The target is a CopC domain-containing protein, with the sequence: MTANGWRVGRRQLGGGTLAAILMIGLGAGDAFSLQIRDTSPRANAVIHGRHAAFVLRFDGPVDHIRSRMEIVQSGKVIHVLVPREDSAPNVLFASGETPPPGQYTLHWQVRAEQGSVVSEGDLPFSVQQ

The starting design is a 63-residue minibinder: MKRNYDKYTSEDLRYHLNLTASEYFHLKKKGYSEDDPELQYLKRFYKILGIYYKKQLKQEAAQ

The two are predicted to dock like this:
Amino acid sequence: MTANGWRVGRRQLGGGTLAAILMIGLGAGDAFSLQIRDTSPRANAVIHGRHAAFVLRFDGPVDHIRSRMEIVQSGKVIHVLVPREDSAPNVLFASGETPPPGQYTLHWQVRAEQGSVVSEGDLPFSVQQ
Amino acid sequence: MKRNYDKYTSEDLRYHLNLTASEYFHLKKKGYSEDDPELQYLKRFYKILGIYYKKQLKQEAAQ
């Protein structure tokens, strides 16, 4: 919990993320890694309705043209979303039609705006009527 | 929104063009109206990407 100056720990990120572990060995403010800071919806959220929106906030500017956001079910990509950045430069988001009721993962791969840093992770969610 | 598209290869832009077009037709097939903000965004963005794709393709051909 408590940081040792340049802490590399992180609370929960969406399912399967390695952000907390991967930050070990580098200090806070590292320009060499791009870390997710928040998501909407949160990991394991239940989504309702016809329209789904995914907002991923990072600790630095992102390049949505070179980033990917995919809805995965049972290990298969069932839909590829169009990443957007219409608001803040550190936010990657996409929206579209909510998939049928079931269990899903949003698999994301984000590229930093500058350089060649790529970060990857999963955001589990489910859909109910 | 002042993204610098000159840093992208034609391949980067082609991928995103195809993705944008695919999502547009996917939503139309699902019954989204032409006035829907999502469809309007995808249409507008496709046009922007197309302009820069052609520019980058020409520049790469001149190498």
């Amino acid at each position: 919990m408590t940081a040792n100056g340049w802490r590399v720990g992180r609370r929960q990120l969406g399912g399967g993320t390695l952000a907390a572990i991967l930050m070990i060995g580098l200090g806070a403010g590292d320009a060499f890694s791009l870390q997710i800071r928040d998501t909407s919806p949160r990991a394991n959220a239940v989504i309702h309705g016809r329209h789904a929106a995914f907002v991923l906030r990072f600790d630095g500017p992102v390049d949505h043209i070179r980033s990917r956001m995919e809805i995965v079910q049972s290990g298969k990509v069932i839909h590829v979303l169009v990443p957007r950045e219409d608001s803040a430069p550190n936010v990657l988001f996409a929206s579209g039609e909510t998939p049928p009721p079931g269990q899903y993962t949003l698999h994301w791969q984000v590229r930093a705006e500058q350089g060649s840093v790529v970060s990857e992770g999963d955001l589990p969610f489910s859909v109910q009527q | 929104m002042k993204r610098n598209y000159d840093k992208y290869t034609s391949e980067d832009l082609r991928y995103h063009l195809n993705l944008t077009a695919s999502e547009y037709f996917h939503l139309k097939k699902k019954g989204y109206s032409e006035d829907d903000p999502e469809l309007q965004y995808l249409k507008r963005f496709y046009k922007i990407l197309g302009i820069y794709y052609k520019k980058q393709l020409k520049q790469e051909a001149a190498q």

All structures, and every gain, loss or lack of change described here, are computed rather than measured.

The starting design serves as the template, and the first variant introduces R3M and L19V. Binder R3, in the N-terminal loop, forms salt bridges with target D63, E85 and E113, while L19, in helix 1, rests against target V80 and V82. The pair is predicted to weaken binding and is dropped. M3 only grazes the target, and V19 no longer reaches target V82. Lost charge pairing and reduced hydrophobic contact may both contribute.

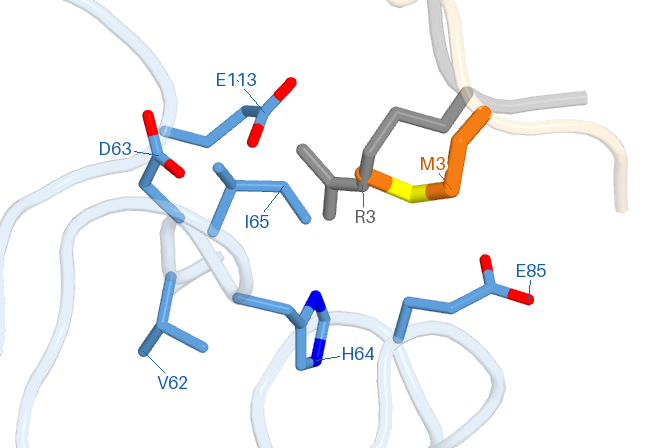
R3M beside target D63, H64, E85 and E113, with the old side chain in gray, the new one in orange and target residues in blue. Each close-up shows one of several predicted models, with close polar atoms joined by dashes; some don't hold up in repeat predictions, and the text doesn't count them.

L19K and E23D alter neighbouring turns of helix 1, where both original residues touch target V82 and E23 hydrogen-bonds to target H79. The result is a large predicted loss, so the template stands. K19 keeps its packing and bonds to the backbone of target V80, but the shorter D23 finds no stable partner. A charge placed against valines and a loss of reach at position 23 are both plausible costs.

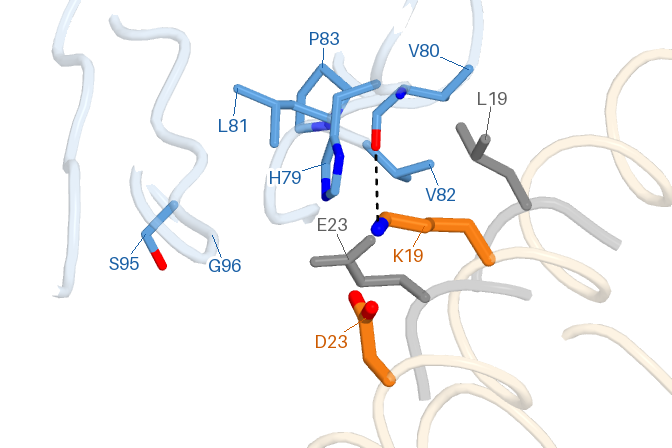
L19K and E23D with target H79, V80 and V82.

In helix 2, Y41N and F45V replace rings that lie against target R84 and I65, respectively. Predicted binding is essentially unchanged, and the variant is not adopted. N41 hydrogen-bonds to target R84, whereas V45 makes little contact. Binder L49 now covers target I65 and binder R44 pairs with target E85, which may offset the missing rings and the loss of the binder's R3 salt bridges.

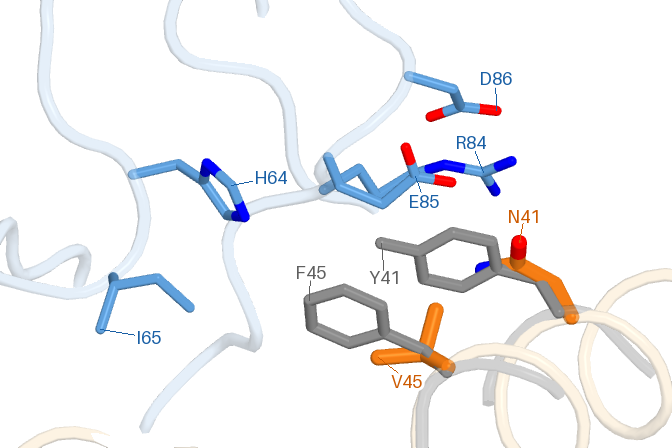
Y41N and F45V near target I65, R84 and E85.

E23R reverses the charge of the residue bonded to target H79, and F45Y adds a hydroxyl to the ring beside target I65. The predicted effect is neutral, leaving the template in place. R23 gives up the hydrogen bond but still touches target V82, while Y45 bonds to target H64 and lies against V82 and E85. Either the bond to target H79 is dispensable or the new tyrosine contacts make up for it.

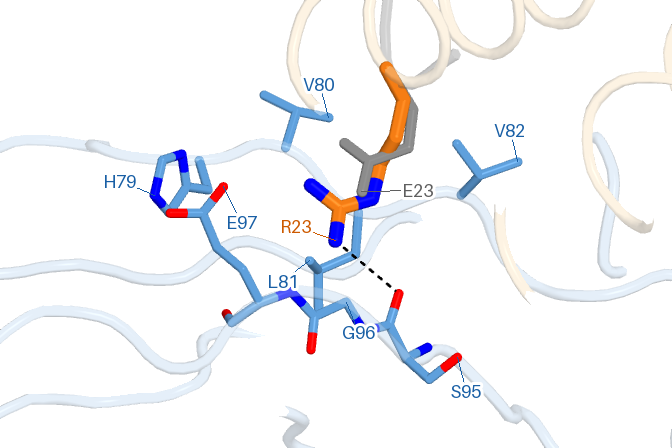
E23R with target H79, V82 and E97.

The next variant combines K7V with L19Y. Binder K7, in the N-terminal loop, pairs with target D63 and E113, and L19 spans target V80 and V82. These substitutions are predicted to weaken binding greatly and are discarded. V7 retains only a backbone hydrogen bond to target R66, and both Y19 and binder E23 lose touch with target V82. Tyrosine may fit the valine patch poorly, although its effect cannot be separated from that of removing the lysine.

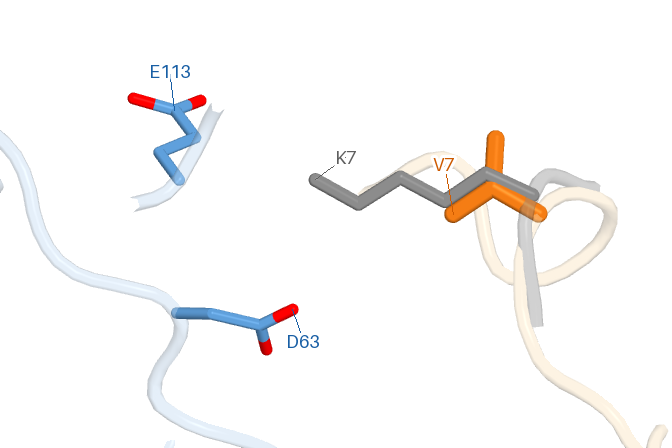
K7V beside target D63 and E113.

H16W and K30E both fall in helix 1, where H16 contacts target I65, and K30 lies against target E97 while its backbone bonds to target R50. A large loss is predicted, and neither is kept. W16 still touches target I65 and adds a bond to its backbone, but E30 brings a negative charge close to target E97. Repulsion is a likely cause, with the bulk of tryptophan a possible further burden.

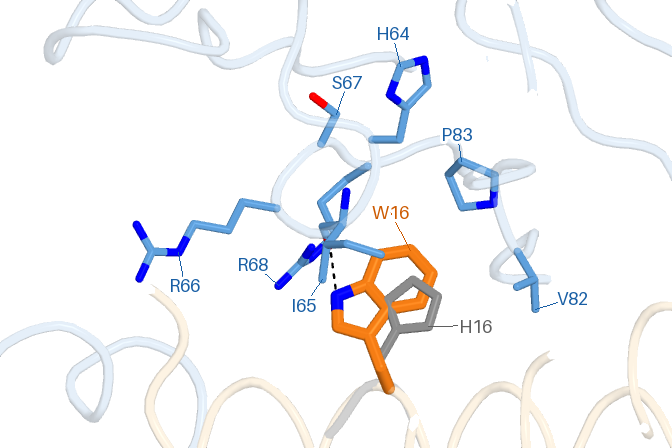
H16W near target H64, I65 and P83, with the old binder superimposed on the new pose.

K7R exchanges the lysine paired with target D63 and E113 for another cation, while T20F enlarges a helix 1 residue that only brushes target V82. This variant is predicted to bind much more weakly and is set aside. F20 settles against target V82, but the binder shifts, and R7 keeps only a bond to the backbone of target E113. Accommodating the larger side chains may pull the loop away from its acidic partners.

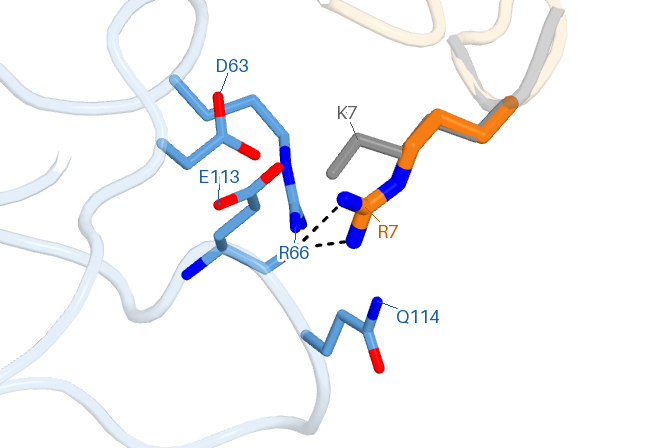
K7R with target D63, R66 and E113.

K7P replaces the same lysine, and D12E lengthens the helix 1 acid that pairs with target R66. Binding is predicted to stay about the same, and the template is retained. P7 has almost no target contact, whereas E12 preserves its salt bridge and also packs against target R66. The lysine's salt bridges thus appear dispensable in this setting, perhaps because proline stiffens the loop or glutamate compensates.

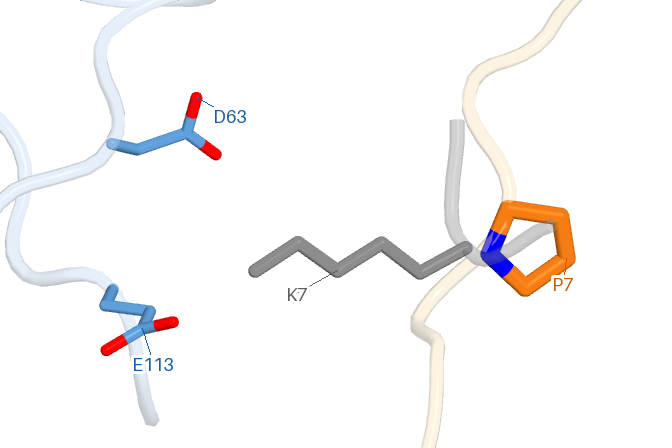
K7P beside target D63 and E113.

Y8W is tested together with E23R. In the binder loop, Y8 hydrogen-bonds to target D63 and nestles among D63, I65 and R66; binder E23 contacts target H79 and V82. The predicted loss is large, and the variant is dropped. It cannot be placed reliably on the target, so no new contacts can be interpreted. Because E23R is tolerated alongside F45Y, suspicion falls on tryptophan, which is bulkier than tyrosine and lacks its hydroxyl.

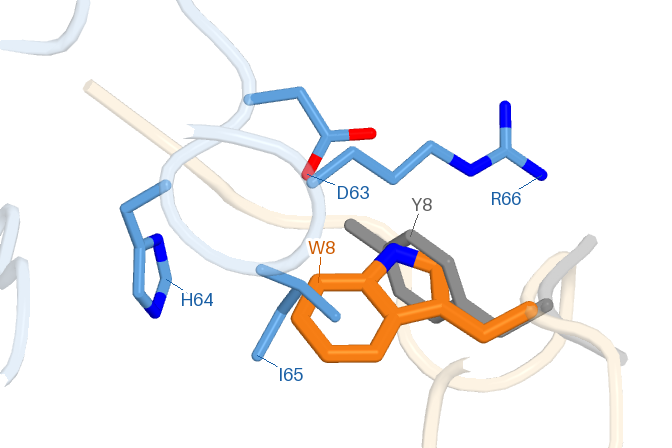
Y8W near target D63, I65 and R66, with the variant superimposed on the template's pose.

Y5W changes a loop residue resting on target I65, and Y41K changes the ring lying against target R84. Together they are predicted to weaken binding sharply, so neither is carried forward. W5 maintains the contact with target I65, but K41 puts a positive charge beside target R84. Since a variant with neutral asparagine at position 41 is tolerated, repulsion seems a better explanation than removal of the ring.

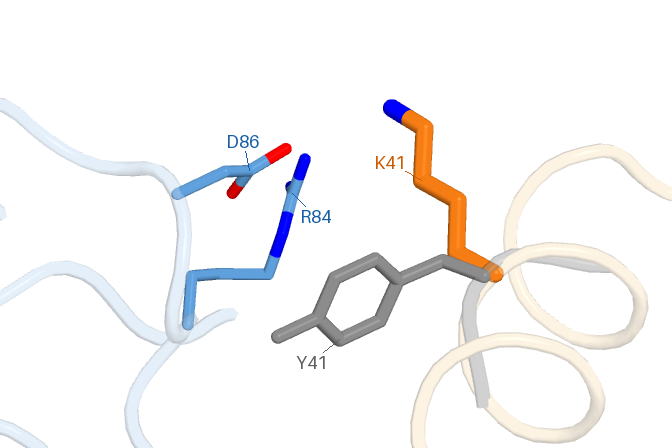
Y41K with target R84 and D86.

K7R returns with Y8F, altering adjacent loop residues that both engage target D63. The outcome is a predicted loss, and the template stays. R7 pairs with target E113 but not D63, and F8 keeps the ring's packing without its hydrogen bond. Binder D12 also loses its salt bridge to target R66. A thinner polar network around target D63 and R66 probably accounts for the effect.

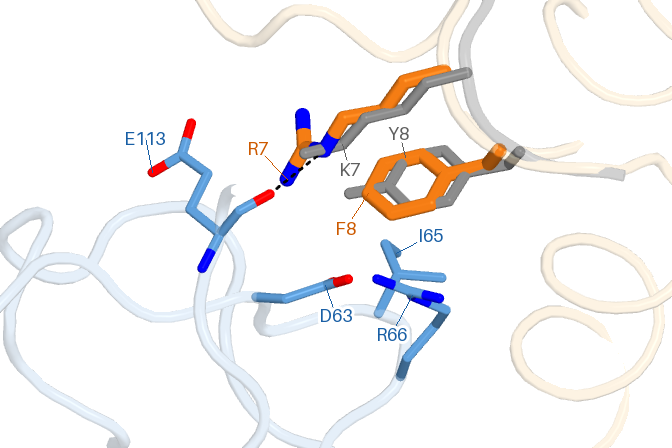
Y8F and K7R among target D63, I65, R66 and E113.

Y8L and E23W replace the residues that hydrogen-bond to target D63 and H79, respectively. Binding is predicted to weaken, and the pair is rejected. W23 spreads across target H79, L81, V82, G96 and E97, but L8 loses target D63, and the salt bridges of binder R3 disappear. The broader contact at position 23 apparently fails to repay what the loop gives up.

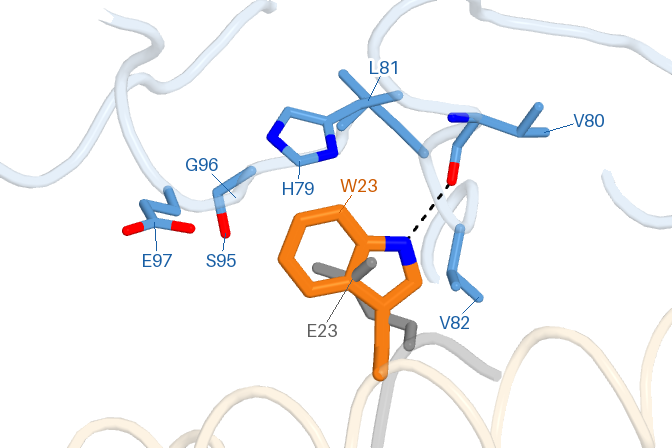
E23W against target H79, L81, V82, G96 and E97.

R3Q neutralizes the arginine facing target D63, E85 and E113, while Y41V shrinks the residue beside target R84. This combination gives a predicted loss and is not retained. Q3 hydrogen-bonds only to target H64, and V41 still touches target R84. The cost may lie in surrendering the arginine's contacts without adequate replacement, or in placing a β-branched residue in a helix.

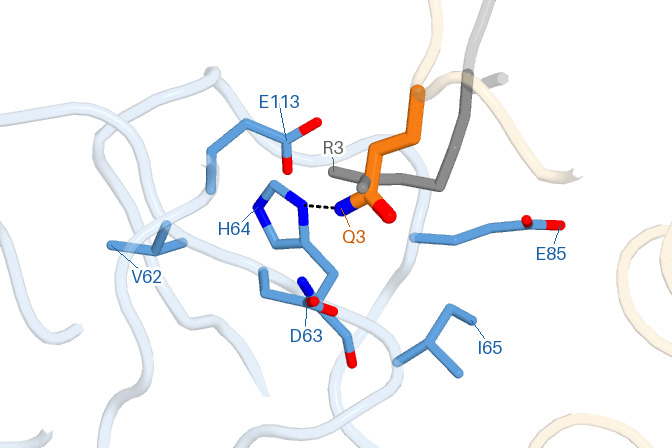
R3Q with target D63, H64, E85 and E113.

K7L removes the charge paired with target D63 and E113, and Y15W enlarges the helix 1 ring resting on target R68. Predicted binding falls steeply, leaving the template as it is. L7 keeps only its backbone bond to target R66, W15 remains against target R68, and binder R44 comes close to the like-charged target R84. The result echoes the K7V variant, suggesting that an aliphatic side chain sacrifices the salt bridges without the compensation available in the proline variant, though W15 may share responsibility.

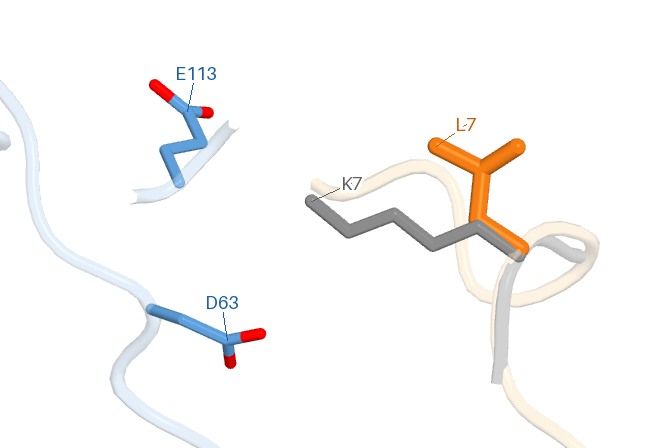
K7L beside target D63 and E113.

R3H is combined with F45Y, changing the arginine amid target D63, E85 and E113 and the phenylalanine against target I65. The pair is predicted to strengthen binding and becomes the template. H3 lies against target E85 and bonds to its backbone. Y45 hydrogen-bonds to target H64 and contacts V82 and E85, and binder Y5 also gains a bond to target H64. This network plausibly more than replaces the arginine's salt bridges. Neither substitution can be credited alone, particularly as F45Y brings no predicted gain when paired with E23R.

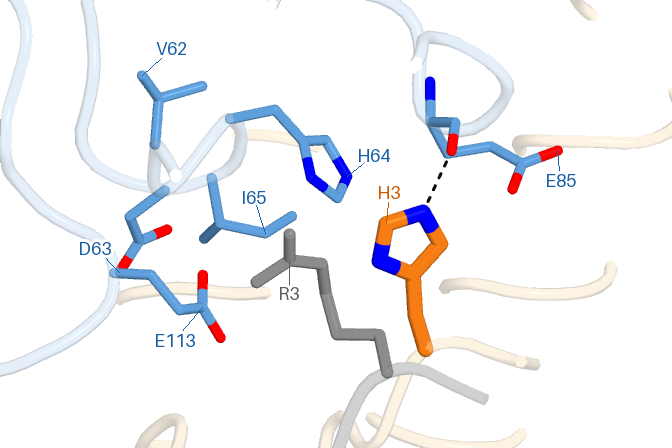
R3H with target D63, H64, E85 and E113.

On this template, T20M alters the residue at the edge of target V82, and Y32N alters a residue in the loop between the helices that contacts target R50 and E97. A loss is predicted, and both are discarded. M20 still scarcely reaches target V82, while N32 has no lasting contact. Removing the ring probably loosens this end of the interface, and the lost bonds from binder Y5 and D12 to target H64 and R66 may add to the cost.

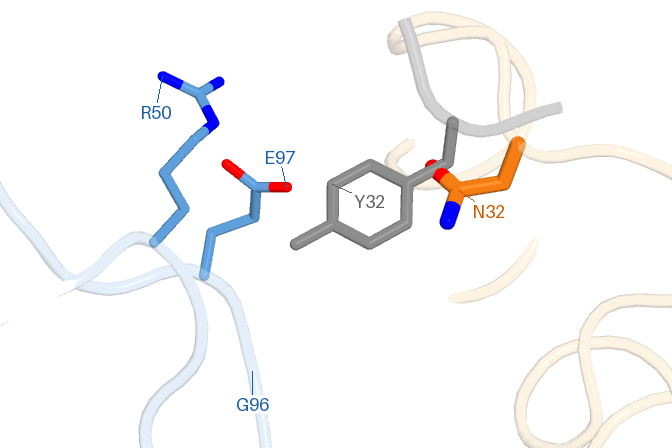
Y32N near target R50, G96 and E97.

H16N and H26F replace the histidines of helix 1. In the template, H16 bonds to the backbone of target H64 and I65 and touches P83, while H26 rests on target H79. The variant yields a predicted gain, and both substitutions are carried forward. N16 preserves the packing and backbone bond at target I65, F26 reaches both target H79 and E97, and binder Y32 gains a hydrogen bond to target E97. A compact amide may suffice at position 16 while phenylalanine improves packing at 26, but their contributions are not separated.

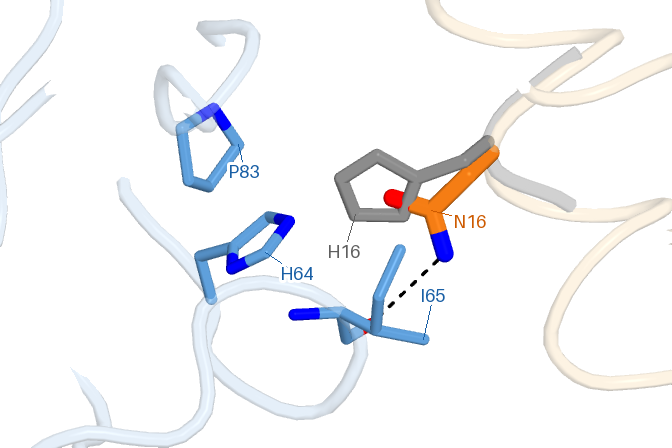
H16N with target H64, I65 and P83.

This last template is the best design overall. It carries R3H, H16N, H26F and F45Y, has a confidently modelled interface, and is predicted to bind far more strongly than the starting design. Its sequence is: MKHNYDKYTSEDLRYNLNLTASEYFFLKKKGYSEDDPELQYLKRYYKILGIYYKKQLKQEAAQ

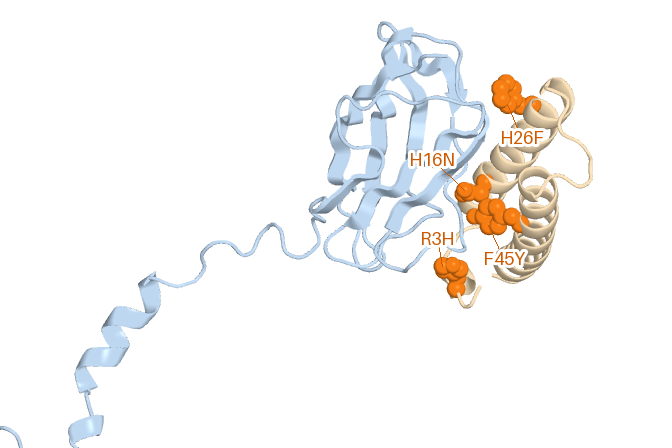
The final complex, with the target in pale blue, the binder in pale orange and the side chains that differ from the start as orange spheres.

Taken together, the predictions favor a binder that surrounds the target's D63–R66 loop and nearby E85 with side chains able both to pack and to hydrogen-bond: histidine at binder position 3, tyrosines at 5, 8 and 45, and asparagine at 16. Every variant that replaces binder Y8 is predicted to bind more weakly. An acid at position 12 complements target R66, and lysine at 7 complements target D63 and E113, although proline is tolerated there alongside D12E.

Along the rest of the binder, the predictions favor leucine at 19 against target V80 and V82, a side chain at 23 long enough to reach that patch, and aromatic rings at 26 and 32 in the region of target H79 and E97. Position 41 suits an uncharged, hydrogen-bonding partner for target R84. Binder Y15 and E38 complete the interface at target R68 and R84, though E38 is never varied.

The features to avoid are like charges, as with glutamate at 30 beside target E97 or lysine at 41 beside target R84, along with valine, leucine or arginine at 7, charged or resized residues at 19, and added bulk that displaces existing polar contacts. Because every variant carries two substitutions, each of these preferences is an inference from a combined effect.